Student: The target is Escherichia coli protein AggB: AEITLISHKTLGSQLRDGMKLATGRIACREPHDGFHIWINASQNGKVGHYIVQNNRETKHELKVKIGGGGWSSSLIEGQRGVYRQGEEKQAIFDIMSDGNQYSAPGEYIFSVSGECLISRG

The starting binder is a nanobody: QLQLVESGGGLVQPGGSLRLSCEASGSILSLYQMAWYRQAPGKQRELVAWIGNRGTIKYADSVKGRFTISRDNAKNTVYLQMNSLRPEDTAIYYCAAAPVTEEYSEPHWGKGTPVTVSS

In silico complex, binder last:
Amino acid sequence: AEITLISHKTLGSQLRDGMKLATGRIACREPHDGFHIWINASQNGKVGHYIVQNNRETKHELKVKIGGGGWSSSLIEGQRGVYRQGEEKQAIFDIMSDGNQYSAPGEYIFSVSGECLISRG
Amino acid sequence: QLQLVESGGGLVQPGGSLRLSCEASGSILSLYQMAWYRQAPGKQRELVAWIGNRGTIKYADSVKGRFTISRDNAKNTVYLQMNSLRPEDTAIYYCAAAPVTEEYSEPHWGKGTPVTVSS
């Protein structure tokens, strides 16, 4: 699977729940019936919810969730990330603020991984 | 409300076989992704096998080739056939379901069925 991510502005601002922090795409070249994506970060209680640390000062944390419309909590790999049913060549996802919060100045790097799910797995 | 009841666990010798069943009520399983998880004493719950609503299957590496997950939508039931059982397969086995159309749904869990593999 090929994943690309475009970040939105997040520095030093008050964030509202669900505010888009980044928009991404997962592309599958081979036949598939689903998409599975996750952030490589500590889970924050719920499936698809994470705590991402500031790149320079790890005491500053940002609570995020991955998915958006059309994505569902995944039971795959220890309830890792979110799953989307579909045979489209690509799927769009968002990384969003998980709740109202203040984002400390600095850089937050969202490391996203994913896989294409194939009917004959 | 979807409810899941596991059965089929027990005591078995190494090399033996067991078939676990997970019968659902209160909803139609064809709308759900389904999984078997297990938890051994002192360890975190881990995925054993997963089956999507369209039949995609994934297994944990430790059980590939030995375990088979399947579903029978007419009986609203998911199975786990466990062959060539080993002592490290000893755990409580849980059935789990989550809808494929709902963002951020909490999974439904069964109460578990214990499996002990011992000589």

Where do they meet, numbering each chain sequentially?

Tutor: Nothing here is assayed; structures and binding effects are all model predictions. Target Leu75 and Ile76 lie in a loop that meets the binder's CDRs and framework, with binder Tyr37 hydrogen-bonding to its backbone. CDR2 also reaches target strand residues Tyr83, Gln85, Glu115 and Leu117, while CDR3 extends toward target His49, Lys65 and Gly68.

Student: Binder Ala35 rests against target Leu75, Asn53 grazes target Tyr83 and Gln85, and Thr101 grazes target Ser72. For p.Ala35Tyr/p.Asn53Tyr/p.Thr101Glu, keep or toss?

Tutor: Toss; predicted binding worsens. The binder has no reliable placement. Tyrosine may be too large for alanine's space beside target Leu75, but the mutations aren't separated.

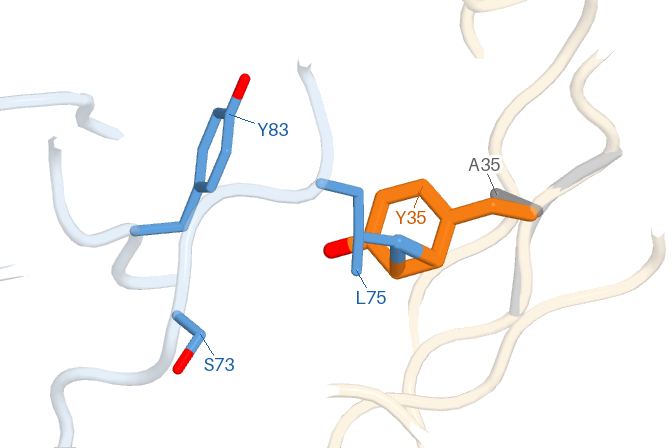
Overlay of the old binder on the new pose at p.Ala35Tyr, with the old side chain gray, the new orange, and target Ser73, Leu75 and Tyr83 blue. Each close-up shows one of several predicted models, with close polar atoms joined by dashes; the description keeps to bonds found in a majority of the models.

Student: In CDR3, Thr101 and Glu102 brush target Ser72, and Glu103 hydrogen-bonds to target Gly68's backbone. Is p.Thr101Ser/p.Glu102Thr/p.Glu103Asp predicted to bind more strongly?

Tutor: No, it appears comparable, so the start remains the running best. The pose is too uncertain to say what these smaller polar side chains touch.

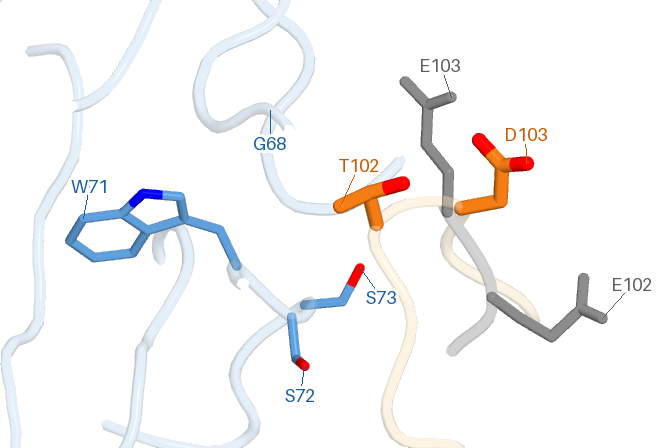
Overlay at p.Glu102Thr/p.Glu103Asp, with target Gly68, Trp71, Ser72 and Ser73.

Student: Binder Gln33 hydrogen-bonds to the backbone of target Ser73 and Leu75. In CDR3, Tyr104 lies against target His49 and Lys65, and Ser105 skims target Ser73. Is p.Gln33Trp/p.Tyr104Phe/p.Ser105Tyr likely to harm binding?

Tutor: Yes, it is predicted to be harmful, and no dependable pose emerges. Tryptophan probably cannot reproduce glutamine's hydrogen bonds, though any of the three could contribute.

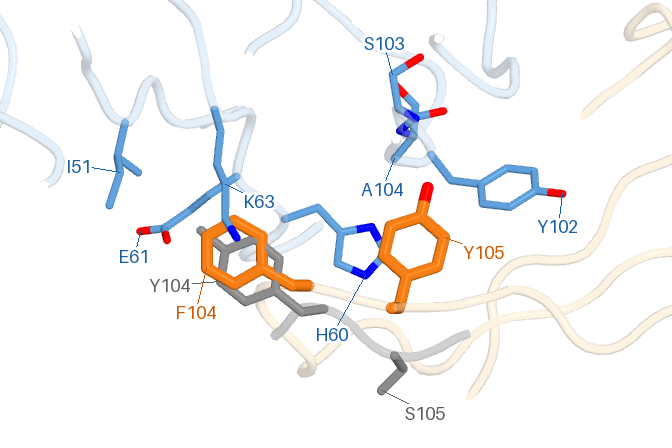
Overlay at p.Tyr104Phe/p.Ser105Tyr, with target His60, Glu61, Lys63 and Tyr102.

Student: What about p.Asn53Tyr alone, where CDR2 lightly meets target Tyr83 and Gln85: keep or toss?

Tutor: Either. Predicted binding is about the same, and the start stays. Tyrosine leans on target Gln85 and bonds to it through its backbone, but binder Val100 loses contacts, perhaps cancelling the gain. This points suspicion in the first design toward the other two mutations.

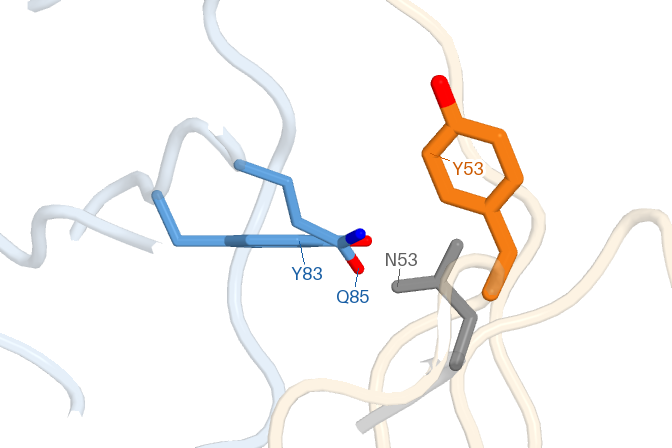
Close-up of p.Asn53Tyr with target Tyr83 and Gln85.

Student: Binder Met34 just reaches target Leu75, Ala35 sits against that leucine, and Arg54 rests on target Gln85. Is p.Met34Glu/p.Ala35Tyr/p.Arg54His predicted to bind more strongly?

Tutor: No, it appears to bind more weakly, with no trustworthy pose. Tyrosine at 35 is again a suspect. However, position 34 usually points into a nanobody's core, where a charge could also be costly.

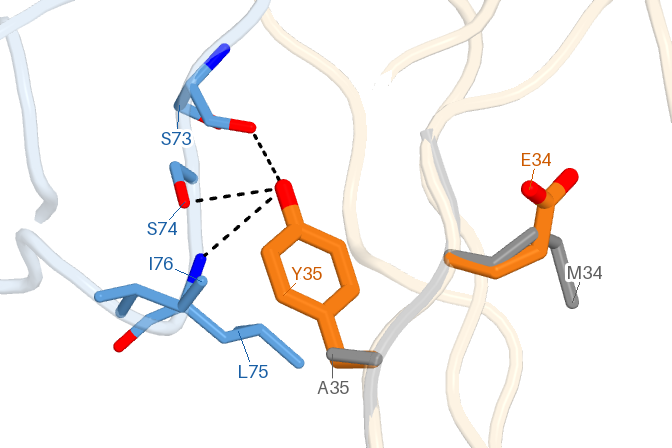
Overlay at p.Met34Glu/p.Ala35Tyr, with target Ser73 through Ile76.

Student: Is p.Glu103Phe, which removes CDR3's hydrogen bond to target Gly68, likely to be harmful?

Tutor: No, it is predicted to be neutral, and isn't adopted. Phenylalanine only brushes target Trp71 and Ser73, while binder Tyr104 gains contact with target Ser73 and Val82. The glutamate's bond seems dispensable, or is compensated for.

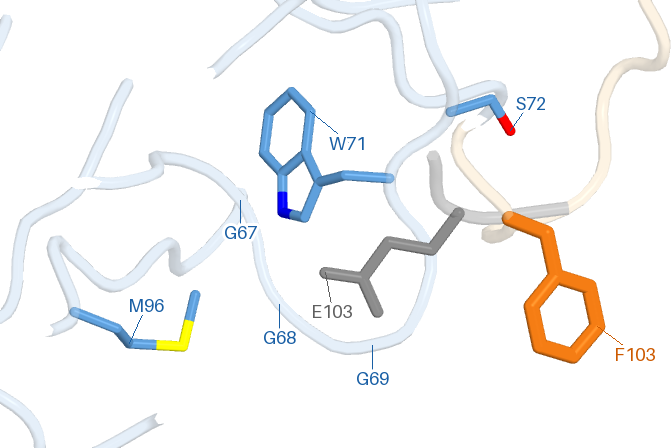
Close-up of p.Glu103Phe with target Gly68, Trp71, Ser72 and Met96.

Student: CDR1's Ile28 has no lasting target contact, and CDR3's Pro99 and Glu102 graze target Ser72. For p.Ile28Ser/p.Pro99Asp/p.Glu102Ile, keep or toss?

Tutor: Keep; predicted binding improves, making this the running best. The new residues touch the target faintly at most. Binder Tyr104 gains contact with target Ile66 and binder Val100 loses a hydrogen bond, so the contacts don't readily explain the improvement.

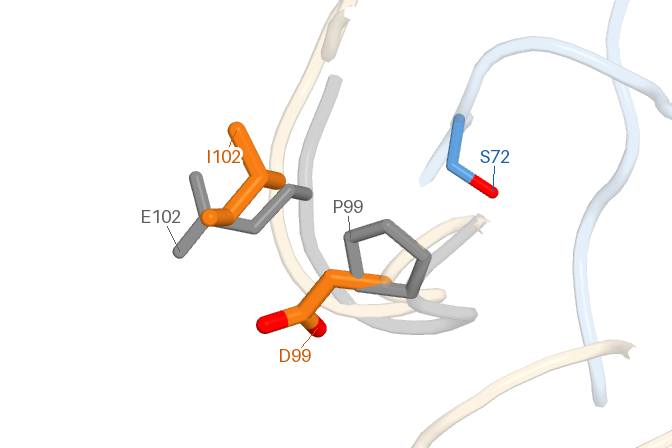
Close-up of p.Pro99Asp/p.Glu102Ile with target Ser72.

Student: Binder Gln33 bonds to the target loop's backbone, Trp50 covers target Leu75, Ile76, Tyr83 and Leu117, and Lys58 forms a salt bridge with target Glu115. Is p.Gln33Tyr/p.Trp50Tyr/p.Lys58Ala predicted to bind more strongly?

Tutor: No, it appears to bind far more weakly, and its placement is unreliable. Altering hydrogen bonds, a broad hydrophobic contact and a charge pair together plausibly removes too much support.

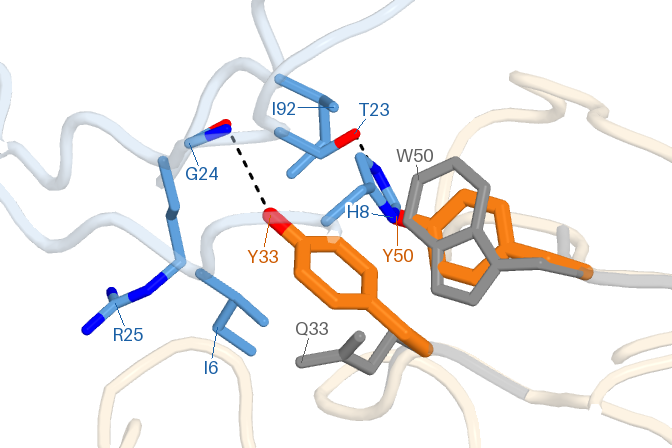
Overlay at p.Gln33Tyr/p.Trp50Tyr, with target Ile6, His8, Arg25 and Ile92.

Student: Binder Glu103 still bonds to target Gly68. Is shortening it with p.Glu103Asp likely to be harmful?

Tutor: No, the prediction is neutral, and glutamate stays. Aspartate bonds to target Gly70's backbone instead. This glycine-rich stretch seems to accommodate quite different neighbours, including the earlier phenylalanine.

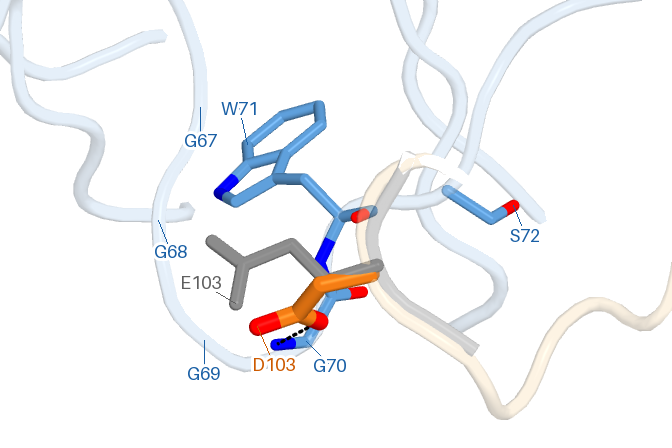
Close-up of p.Glu103Asp with target Gly67 through Ser72.

Student: Binder Asp99 hardly contacts target Ser72. The reversion p.Asp99Pro: keep or toss?

Tutor: Toss; predicted binding worsens. Proline makes the same faint contact, while binder Tyr37 trades target Gly78 for Glu77 and Arg80. This isolates aspartate as useful, perhaps because it allows a CDR3 shape that proline's ring restricts.

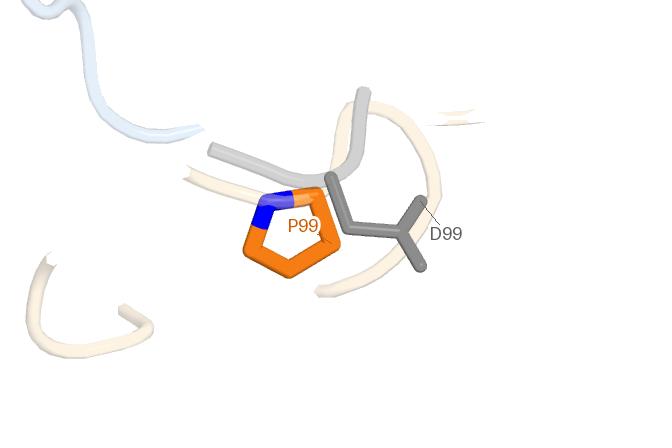
Close-up of p.Asp99Pro, with no target residue near enough to draw.

Student: CDR1's Gln33 nestles against target Ser74 and Leu75 and bonds to the backbone there. Is p.Gln33Glu predicted to bind more strongly?

Tutor: No, it appears to bind far more weakly, with no credible pose. Glutamate is nearly the same shape, but lacks the amide's hydrogen-bond donor. It probably leaves a partly buried negative charge facing backbone carbonyls.

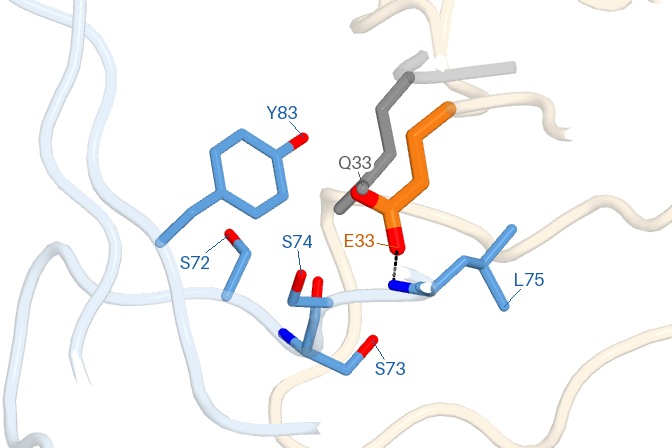
Close-up of p.Gln33Glu with target Ser72 through Leu75 and Tyr83.

Student: Binder Ala35 and Trp50 both touch target Leu75, and binder Ser105's backbone bonds to target Ser73. Is p.Ala35Val/p.Trp50Ile/p.Ser105Tyr likely to be harmful?

Tutor: Yes, it is predicted to be very harmful. The new contacts can't be read with confidence. Enlarging alanine while removing tryptophan's flat ring may spoil the fit around target Leu75, although the tyrosine could matter too.

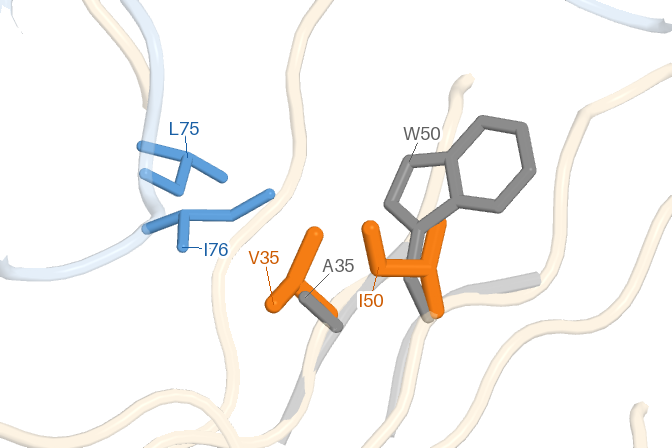
Overlay at p.Ala35Val/p.Trp50Ile, with target Leu75 and Ile76.

Student: In the running best, Asn53 hydrogen-bonds to target Tyr83 and Gln85. For p.Asn53Ser, keep or toss?

Tutor: Keep; predicted binding improves, and this becomes the running best. Serine retains both partners and adds a bond from its backbone to target Tyr83, while binder Thr56's backbone bonds to target Asp33. The smaller side chain may let CDR2 settle closer.

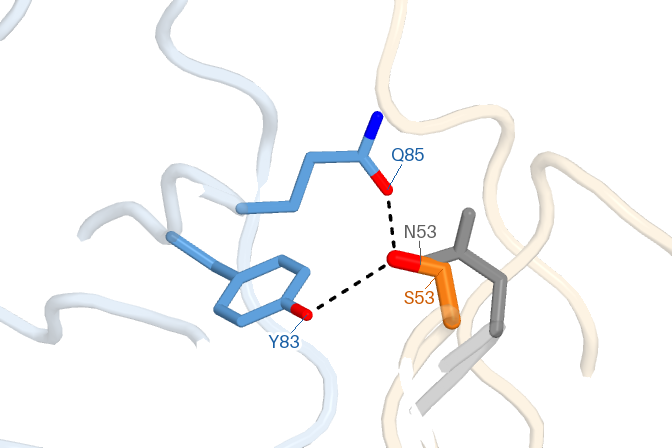
Close-up of p.Asn53Ser with target Tyr83 and Gln85.

Student: Next door, binder Gly52 only skims target Tyr83. Is p.Gly52Val predicted to bind more strongly?

Tutor: No, it appears to bind far more weakly. Valine does press against target Tyr83, but binder Ser53 loses its backbone bond there, and binder Gln33 loses packing with target Ser74 and Leu75. The added bulk probably wedges the surfaces apart.

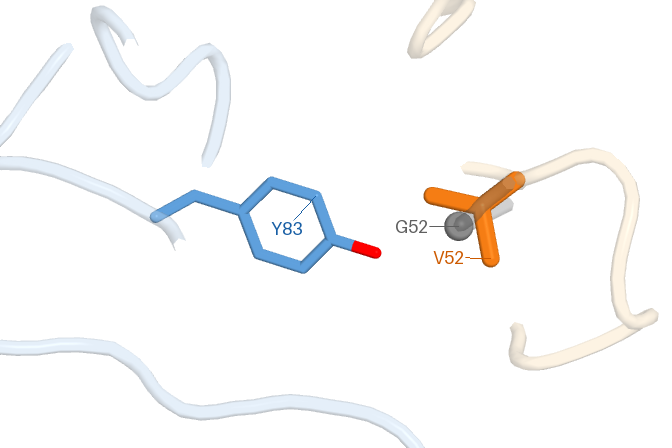
Close-up of p.Gly52Val with target Tyr83.

Student: Binder Leu29 has no persistent target contact, Ser53 bonds to target Tyr83 and Gln85, and Ser105's backbone bonds to target Ser73. Is p.Leu29Ile/p.Ser53Asn/p.Ser105Pro likely to be harmful?

Tutor: No, it is predicted to be beneficial, and all three enter the running best. Proline rests on target Ser73, and the binder backbone gains bonds from Asp99 and Ile102 to target Ser72 and from Glu103 to target Ser73. Binder Asn53 gives up serine's backbone bond. Proline may brace CDR3 enough to outweigh that, but its effect isn't isolated.

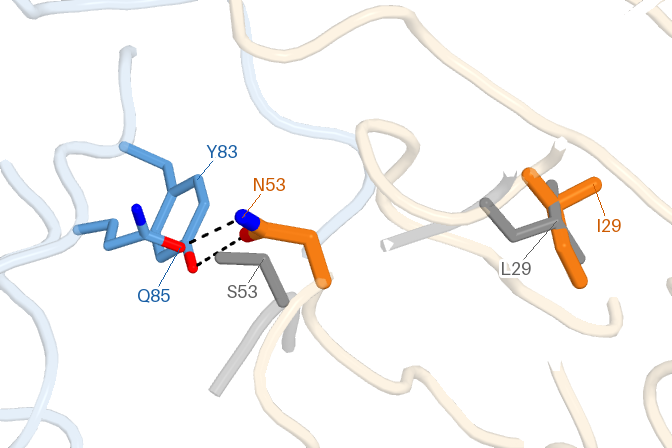
Close-up of p.Leu29Ile/p.Ser53Asn with target Tyr83 and Gln85.

Student: Binder Arg54 bonds to target Gln85, Val100 touches target Tyr83, and Tyr104 lies against target His49 and Lys65 while bonding to target Ile66's backbone. For p.Arg54Thr/p.Val100Glu/p.Tyr104His, keep or toss?

Tutor: Toss; predicted binding worsens sharply, leaving the pose uncertain. A charge may suit valine's hydrophobic contact poorly, and the shorter threonine and histidine may miss their partners.

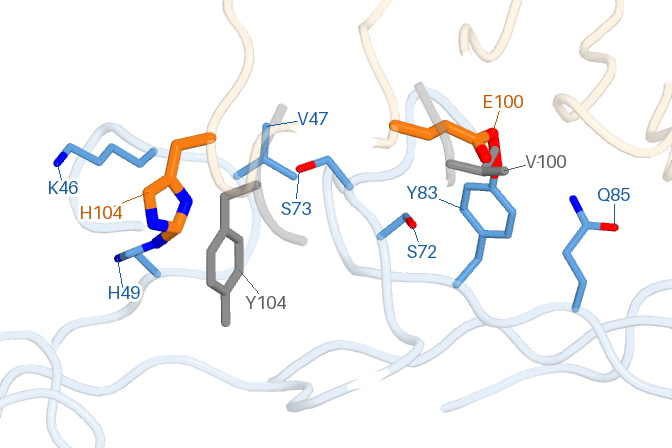
Close-up of p.Val100Glu/p.Tyr104His with target His49, Ser72, Tyr83 and Gln85.

Student: In CDR3, Glu103 bonds to target Gly68 and Ser73, Tyr104 meets target His49, Lys65 and Ile66, and Pro105 touches target Ser73. Is p.Glu103Asp/p.Tyr104Asn/p.Pro105Ser predicted to bind more strongly?

Tutor: No, it appears to bind far more weakly. Aspartate bonds to target Gly70, while the asparagine and serine backbones bond to target Trp71 and Ser73, respectively. Since aspartate alone looks neutral in an earlier background, losing the aromatic ring, the proline or both is the likelier cause.

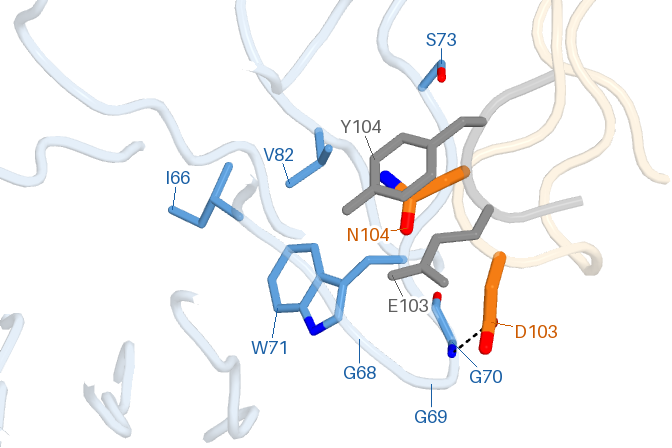
Close-up of p.Glu103Asp/p.Tyr104Asn with target Ile66, Gly68, Gly70, Trp71 and Ser73.

Student: Which design is best overall?

Tutor: The one carrying p.Ile28Ser/p.Leu29Ile/p.Pro99Asp/p.Glu102Ile/p.Ser105Pro: QLQLVESGGGLVQPGGSLRLSCEASGSSISLYQMAWYRQAPGKQRELVAWIGNRGTIKYADSVKGRFTISRDNAKNTVYLQMNSLRPEDTAIYYCAAADVTIEYPEPHWGKGTPVTVSS

It is predicted to bind far better than the start, with moderate confidence in its interface.

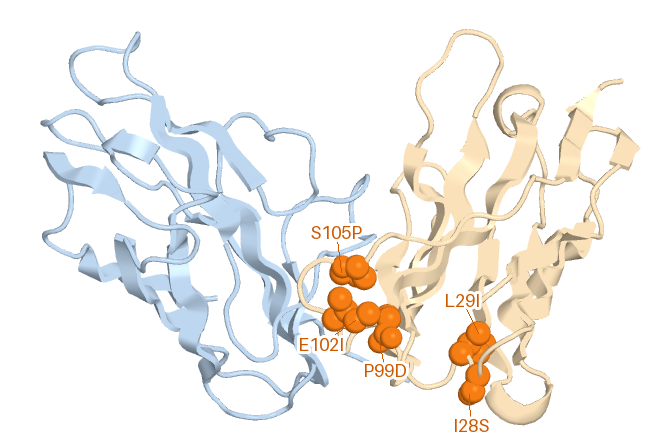
The final complex, with the target pale blue, the binder pale orange and side chains that differ from the start as orange spheres.

Student: So what does AggB want from a binder?

Tutor: The predictions favor a close fit around target Leu75 and Ile76, with hydrogen bonds to that loop's backbone. On the binder, single mutations support a neutral amide at Gln33, tiny Gly52 beside target Tyr83, and aspartate over proline at 99. Position 53 favors small, polar serine in isolation, although the best design has asparagine.

Combined mutations suggest, less firmly, keeping the binder's small Ala35, aromatic Trp50 and Tyr104, hydrophobic Val100, rigid Pro105, and positive Lys58 opposite target Glu115. Framework Tyr37 and Leu47 also contact the target loop but are never varied, while binder position 103 tolerates both aspartate and phenylalanine.

The predictions argue against a negative charge at binder position 33 and bulk at 52, and probably against large rings at 33 or 35 and smaller replacements at 50 or 104.